A histidine set among hydrophobic strand residues marked the binding site on the target, an ADP-ribose pyrophosphatase from Candidatus Nanohaloarchaea. The structures and binding effects described here were plausible, but all were computed and none measured.

Target sequence, possibly a single domain: MAPEMIPSNCPYCGDELGRRMHEGVERLYCEGCERFIWRNPVPVSAVIVYRETDEVLLIKRGIEPGKGKWSLPAGFLEVEESARDAAARELEEETNLEIDTQNLDYVHDMNIERFTNQRLLANIYSAHYSSVEGDLEPGSDAEDAGFYRLEELRSSEQELRTNFVPALRRLEEIDLDVLSINS

Starting minibinder, 69 residues: MKSNSLVVFIILLQLLSGFSKEKAKKRAKKIFGDDVTEEIVDKAMKIFNKFKSEEERQKFANELMSALI

Folding the sequences together gives this model.
Amino acid sequence: MAPEMIPSNCPYCGDELGRRMHEGVERLYCEGCERFIWRNPVPVSAVIVYRETDEVLLIKRGIEPGKGKWSLPAGFLEVEESARDAAARELEEETNLEIDTQNLDYVHDMNIERFTNQRLLANIYSAHYSSVEGDLEPGSDAEDAGFYRLEELRSSEQELRTNFVPALRRLEEIDLDVLSINS
Amino acid sequence: MKSNSLVVFIILLQLLSGFSKEKAKKRAKKIFGDDVTEEIVDKAMKIFNKFKSEEERQKFANELMSALI
Repeated sequence: MAPEMIPSNCPYCGDELGRRMHEGVERLYCEGCERFIWRNPVPVSAVIVYRETDEVLLIKRGIEPGKGKWSLPAGFLEVEESARDAAARELEEETNLEIDTQNLDYVHDMNIERFTNQRLLANIYSAHYSSVEGDLEPGSDAEDAGFYRLEELRSSEQELRTNFVPALRRLEEIDLDVLSINS
Repeated sequence: MKSNSLVVFIILLQLLSGFSKEKAKKRAKKIFGDDVTEEIVDKAMKIFNKFKSEEERQKFANELMSALI
């Protein structure tokens, strides 16, 4: 079991952190700065650009973590931006596609843990491909980009089978009808 | 034949995260409009109801979204 990431030193002054009770919870505290050090999930935004309700835009990661694996256009929020603005910025940086932020639809947010002890607050937006402008072109930390059908991801090559394919296979084991399409 | 697999996926994600059927349906309709049908919602509910506990639901939701981001 990987250990939790708990800072031992104040990020502001470098002093070793102590602990102090606050509202019934023991929290990290810097005596030198006279402040609590909060442990928050790191905010990220991701955008689902889709067409035909079954094709989703993915990018091929060009850097670690996850280099060579396909994922949604996504990234960390900058300190001065909203989650919505970050979604649009990351989309453009990684795919060259531009969107007016008012055309993003909020889908969901959730806490996730990925890799070893990375705790994120994921903010997920969607947009239909008709609402974006520009020509698809991978950029920034993305090596490649393209539209993929969710159904086809189960049967794609190994490099498209990050953790997403195992999750889809678990859905299939739970209910065979989930991937069955009848009219 | 339209698969609507993304619509099922989005509804399921919201259910696994604790939203009620009615709230998940309403939120999905804001995004996908008429593509959100009773058959699609029922499919998502059928999958959701096969999880035994809240812990299993949260674990699966985490695995699913971790793979996408």

The binder's first two helices lay against that histidine, H108, and the target's V107 and Y50, while its third met the target's I174 and V178. The fourth ran past the target's R170, F164 and M110, leaving the terminal binder residue, I69, against the target's A46.

## Candidate 1: positions 3, 4 and 69

The binder mutations S3->N, N4->L and I69->L were predicted to impair binding. Leucine could not keep N4's side-chain hydrogen bond to target T53 and met target L171 instead. At the binder's other end, L69 rested on target I112, giving up isoleucine's contact with target A46 and its backbone hydrogen bond to target R114.

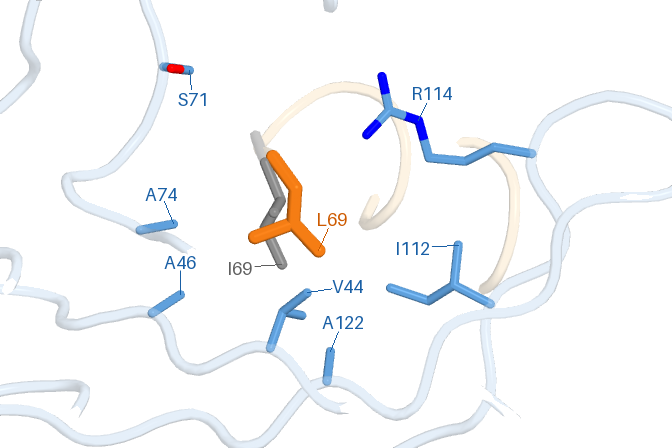
I69->L, with the old side chain gray, the new one orange, and target residues including A46, I112 and R114 blue. These views use one predicted model apiece and draw its polar contacts as dashes; the discussion ignores those that don't recur across predictions.

## Candidate 2: positions 4, 27 and 69

With N4->H, R27->Q and I69->S, the design was far less likely to bind than the start, by the model. H4 touched target T53 without a hydrogen bond, and Q27 bonded to the target backbone at Y106 instead of V107. Small, polar S69 lost target A46, probably sacrificing hydrophobic packing.

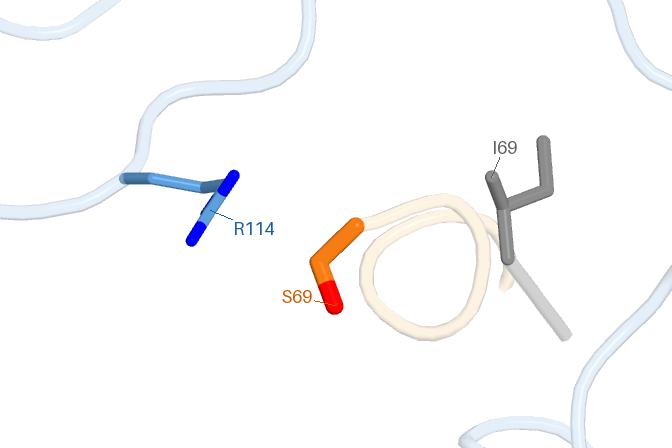
I69->S beside target R114, with the old binder laid onto the new pose.

## Candidate 3: positions 5, 68 and 69

Together, S5->Y, L68->M and I69->V were predicted to destabilize the complex greatly. Binder L68 had nestled against the target's L72 and F164, with a backbone hydrogen bond to the former. The mutant could not be placed reliably, so no new contacts explained the loss.

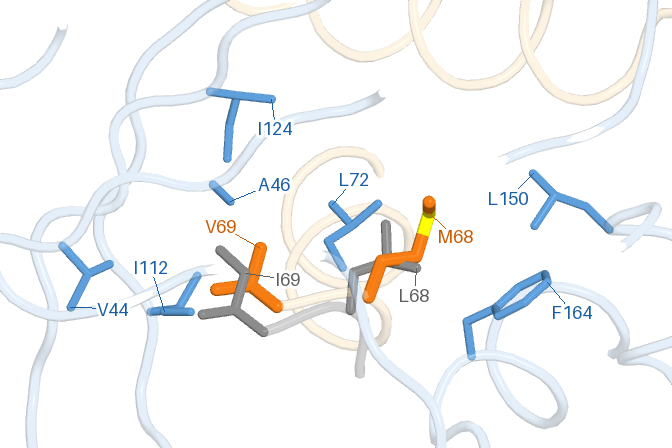
I69->V and L68->M with target residues including A46, L72 and F164.

## Candidate 4: positions 2, 47 and 69

Combining K2->W, I47->Y and I69->V made binding less likely, by the model. Both new aromatic rings reached target L171, but V69 only grazed the target's strands and lacked the bond to target R114. Shortening the terminal side chain may have cost more than the rings supplied.

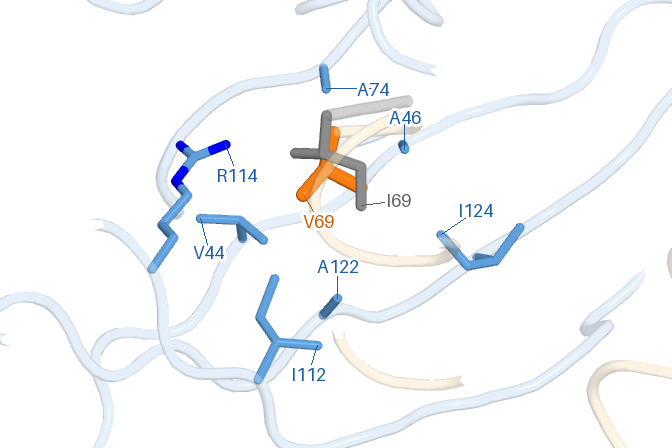
I69->V amid target residues including A46, A74 and R114.

## Candidate 5: positions 13 and 62

The pair L13->Y and N62->L was predicted to impair binding severely. Binder L13 had lain against the target's H108 and M110, and binder N62 had hydrogen-bonded to the backbone of target E113. A leucine side chain cannot make that bond, but without a dependable pose the cause remained uncertain.

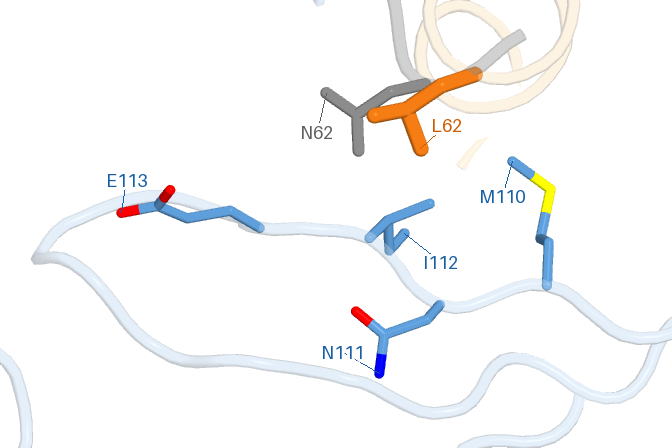
N62->L beside target M110, N111, I112 and E113.

## Candidate 6: positions 6 and 27

Introducing L6->A and R27->D was predicted to destabilize the complex. Alanine lost leucine's contacts with a hydrophobic target patch of I48, Y50, V56 and L150. Aspartate lost arginine's hydrogen bond to the backbone of target V107. Both replacements were probably too short, and aspartate also lacked a side-chain donor.

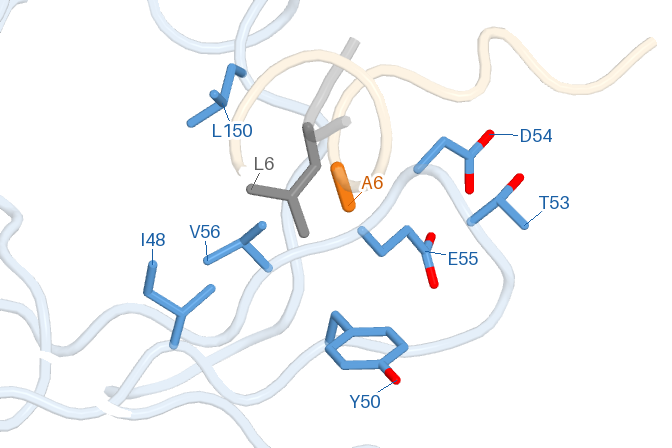
L6->A with target residues including I48, Y50, V56 and L150.

## Candidate 7: positions 14 and 17

The pair Q14->M and S17->D was predicted to improve binding. M14 traded a hydrogen bond to the backbone of target V107 for packing against the target's V107 and H108. D17 kept serine's hydrogen bond to H108 and also reached target M110. Flexible, nonpolar methionine plausibly suited the valine, and a carboxylate the histidine, though neither mutation was tested alone. Both were carried forward in the best design so far.

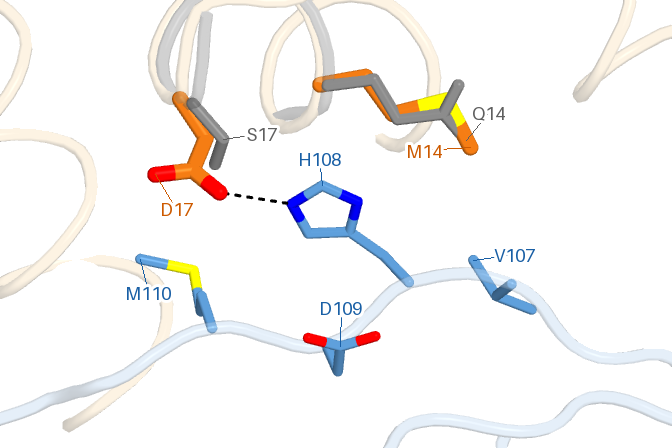
S17->D and Q14->M beside target V107, H108, D109 and M110.

## Candidate 8: positions 32, 63 and 69

Adding F32->H, E63->Q and I69->T to that design made it much less likely to bind, by the model. H32 still touched target Y50, but Q63 lost the salt bridge to target R170, and T69 the backbone bond to target R114. The binder's first helix also lost hydrogen bonds to target T53, so several causes were possible.

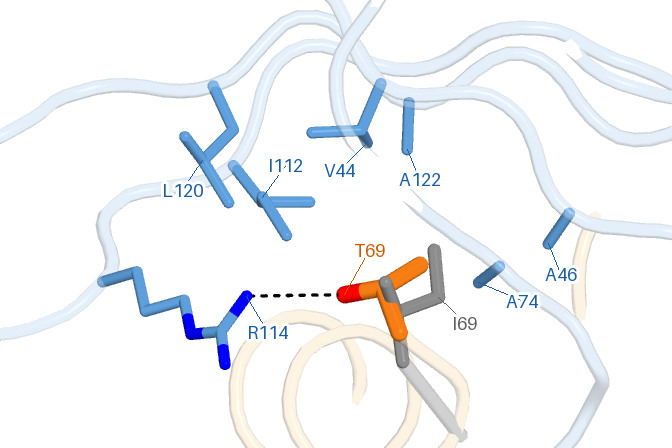
I69->T amid target residues including A46, A74 and R114.

## Candidate 9: positions 5, 67 and 68

The mutations S5->L, A67->N and L68->Y were predicted to destabilize the complex strongly. Binder position 5 shifted from target L150 to L179, and N67 lost alanine's close fit against the target's N163 and F164. Y68 stayed beside target L72 without the backbone bond, suggesting that the enlarged helix end fitted poorly.

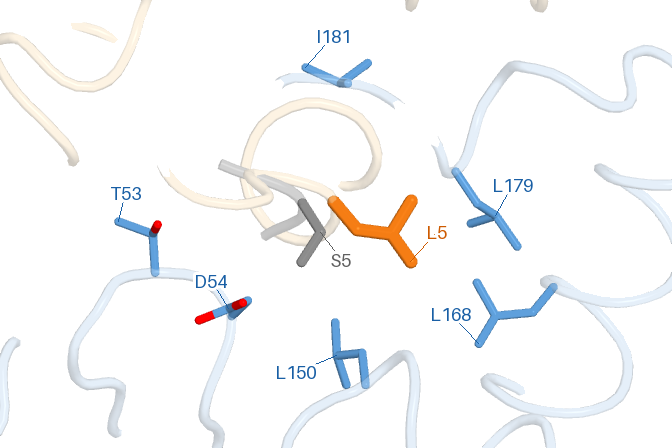
S5->L with target residues including D54, L150 and L179.

## Candidate 10: positions 4 and 5

A design carrying N4->L and S5->K was less likely to bind, by the model. K5 left target L150 for L179 and a salt bridge with target E151, while L4 lost the hydrogen bond to target T53. The new charge pair apparently did not make up for what was lost.

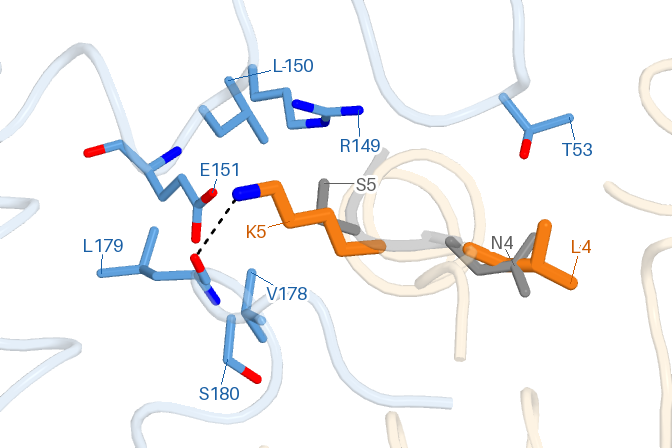
S5->K and N4->L with target residues including T53, E151 and L179.

## Candidate 11: positions 1 and 63

Together, M1->R and E63->Q were predicted to leave binding about unchanged, and were not kept. Either residue at binder position 1 merely brushed the target's C-terminus. Q63 again lost the salt bridge to target R170, which suggested that this bridge was dispensable and that candidate 8 had suffered mainly from its other mutations.

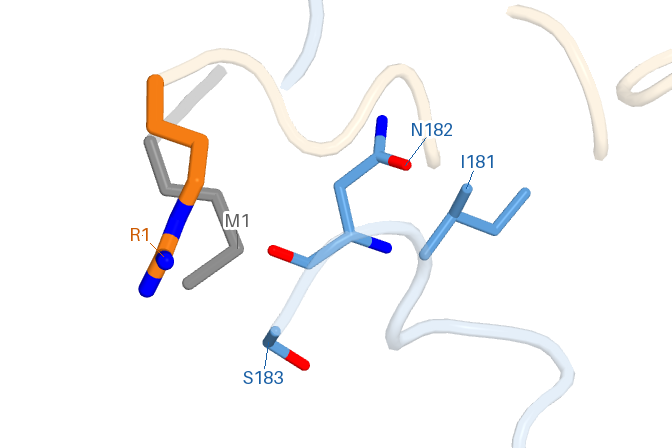
M1->R near target I181, N182 and S183.

## Candidate 12: positions 7 and 47

Introducing V7->S and I47->W was predicted to impair binding. W47 kept target V178 and added target L171, but S7 lost valine's contact with target T53, as binder S3 and N4 lost their hydrogen bonds to it. A looser binder N-terminus may have outweighed the extra packing.

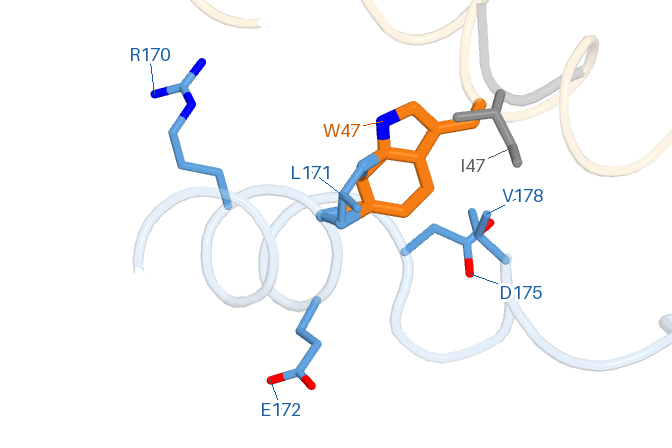
I47->W with target residues including L171, D175 and V178.

## Candidate 13: positions 31 and 61

With I31->H and A61->Y, binding became far less likely, by the model. Binder I31 had leaned on target V107, and binder A61 had just reached target M110. Added polarity at one site or bulk at the other could have interfered, but no trustworthy pose emerged to show which.

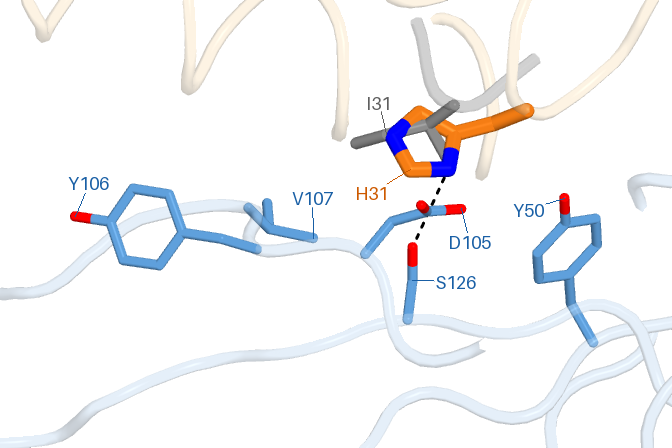
I31->H with target residues including Y50, D105 and V107.

## Candidate 14: positions 2, 3 and 10

Combining K2->H, S3->D and I10->Y was predicted to destabilize the complex greatly. H2 gained contact with the target's E52 and D54, but D3 put a negative charge beside D54, probably causing repulsion. Y10 retained target V107 while binder I31 lost it, perhaps through crowding by the ring.

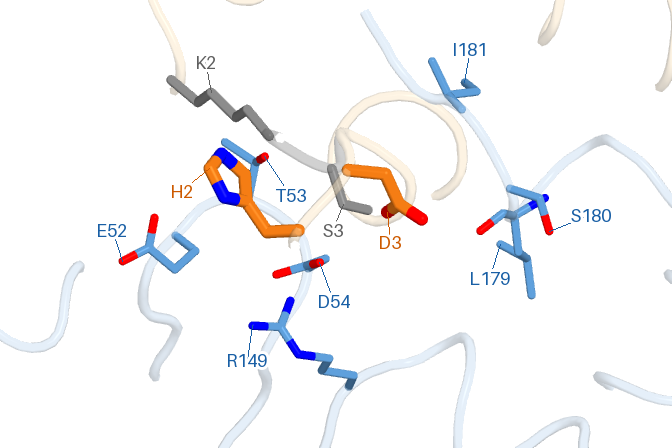
S3->D and K2->H with target residues including E52, T53 and D54.

## Candidate 15: positions 43, 62 and 68

The mutations K43->A, N62->V and L68->Y were predicted to impair binding sharply. A43 still met target V178, and Y68 this time preserved leucine's contacts, backbone bond included. V62 touched target I112 but lost the hydrogen bond to target E113, a plausible cost, although tyrosine's bulk could also have mattered.

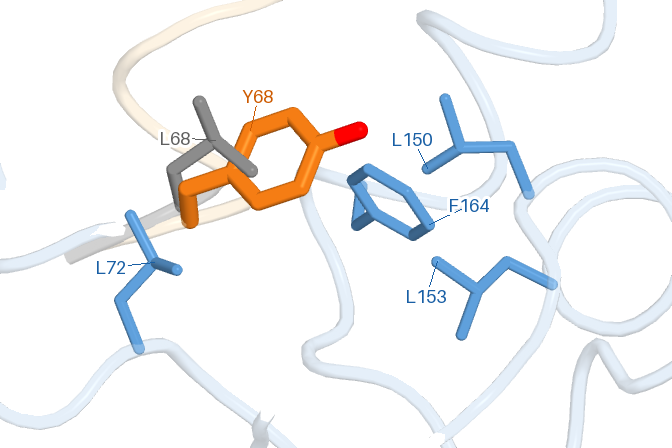
L68->Y beside target L72, L150, L153 and F164.

## Candidate 16: positions 3, 5 and 60

Combining S3->N, S5->K and F60->M was predicted to stabilize the complex. The binder's N-terminal hydrogen bonds moved from target T53 to D54, which now engaged binder N3 and the backbone of binder N4, K5 and L6. K5 left target L150 to lie along the target's D54, L179 and S180. M60 kept target R170 but lost phenylalanine's contacts with the target's A167 and L171.

The rearranged bonds may have supplied the gain, but S3->N and S5->K had each appeared in a poorer candidate, so no single mutation could be credited. All three joined the best design so far.

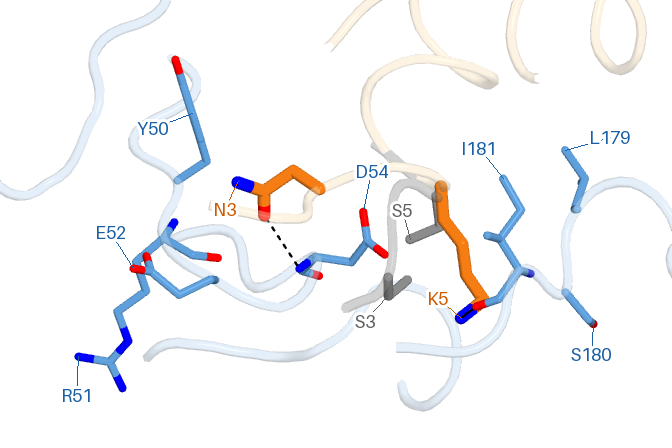
S5->K and S3->N with target residues including E52, D54, L179 and S180.

## Candidate 17: positions 2, 61 and 67

Adding K2->R, A61->I and A67->H left that design less likely to bind, by the model. Binder position 2 stayed peripheral, and H67 gained a hydrogen bond to target N163. However, I61 drew back from target M110 and binder N62 from target I112, suggesting that larger side chains had unseated the fourth helix.

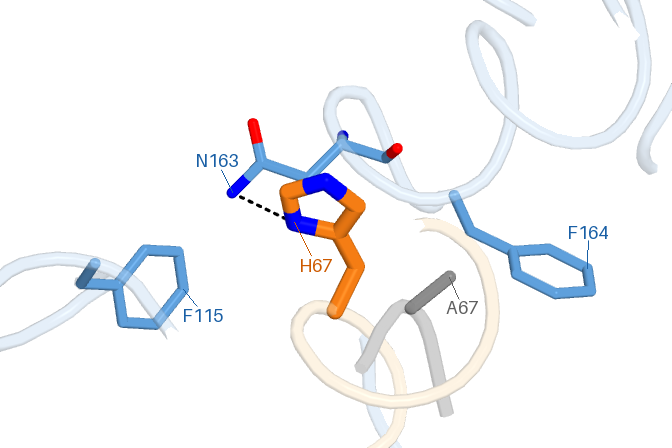
A67->H beside target F115, N163 and F164.

## Candidate 18: positions 4, 9 and 43

Together, N4->L, F9->I and K43->R were predicted to impair binding. L4 kept the backbone bond to target D54, I9 reached target L179 where phenylalanine had lacked a steady partner, and R43 exchanged target I181 for a salt bridge with target D175. These seemingly favorable contacts did not explain the result.

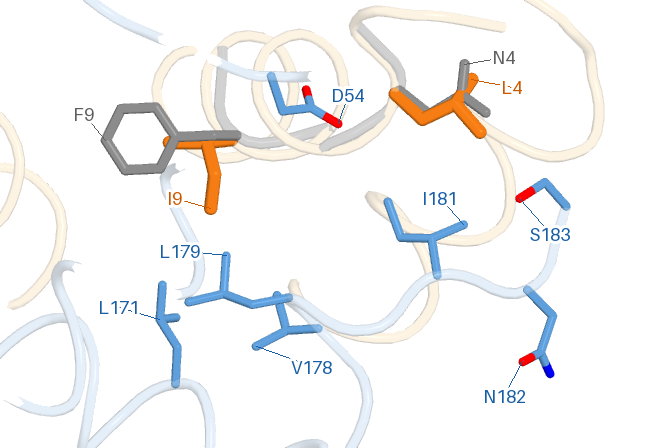
N4->L and F9->I with target residues including D54, L179 and I181.

## What the predictions favored

Candidate 16 was the best overall. Carrying S3->N, S5->K, Q14->M, S17->D and F60->M, it was far more likely to bind than the start, by the model, and its interface was predicted with confidence.

Final sequence: MKNNKLVVFIILLMLLDGFSKEKAKKRAKKIFGDDVTEEIVDKAMKIFNKFKSEEERQKMANELMSALI

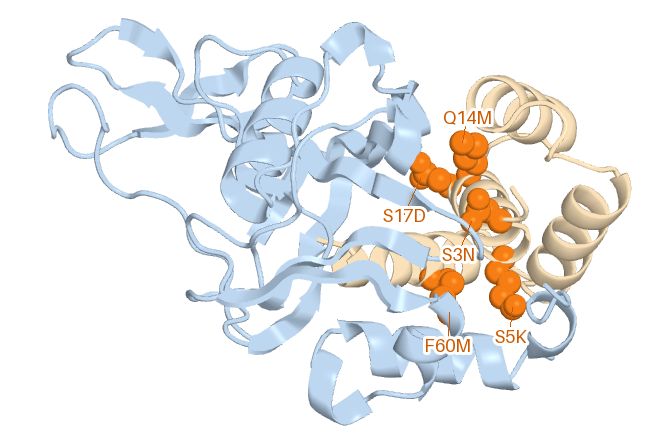
The final complex, with the target pale blue, the binder pale orange, and side chains that differ from the start as orange spheres.

Because mutations came in groups, the preferences of single positions remained inferences. Around the target's V107, H108 and M110, the predictions favored nonpolar binder residues I10, M14 and I31, a hydrogen-bond acceptor at 17 and a long donor at 27. Near target D54 they favored neutral, polar N3 and N4 together with K5, while binder L6 covered the adjacent hydrophobic patch. At the binder's other end, they favored small residues at 61 and 67, asparagine at 62 to bond with the target backbone, and aliphatic L68 and I69.

The predictions argued against an acid at binder position 3, a shortened side chain at 6, tyrosine at 68, and every replacement tried at 4, 62 or 69. New aromatic contacts or salt bridges at the rim were not enough to improve predicted binding when established packing and hydrogen bonds were lost.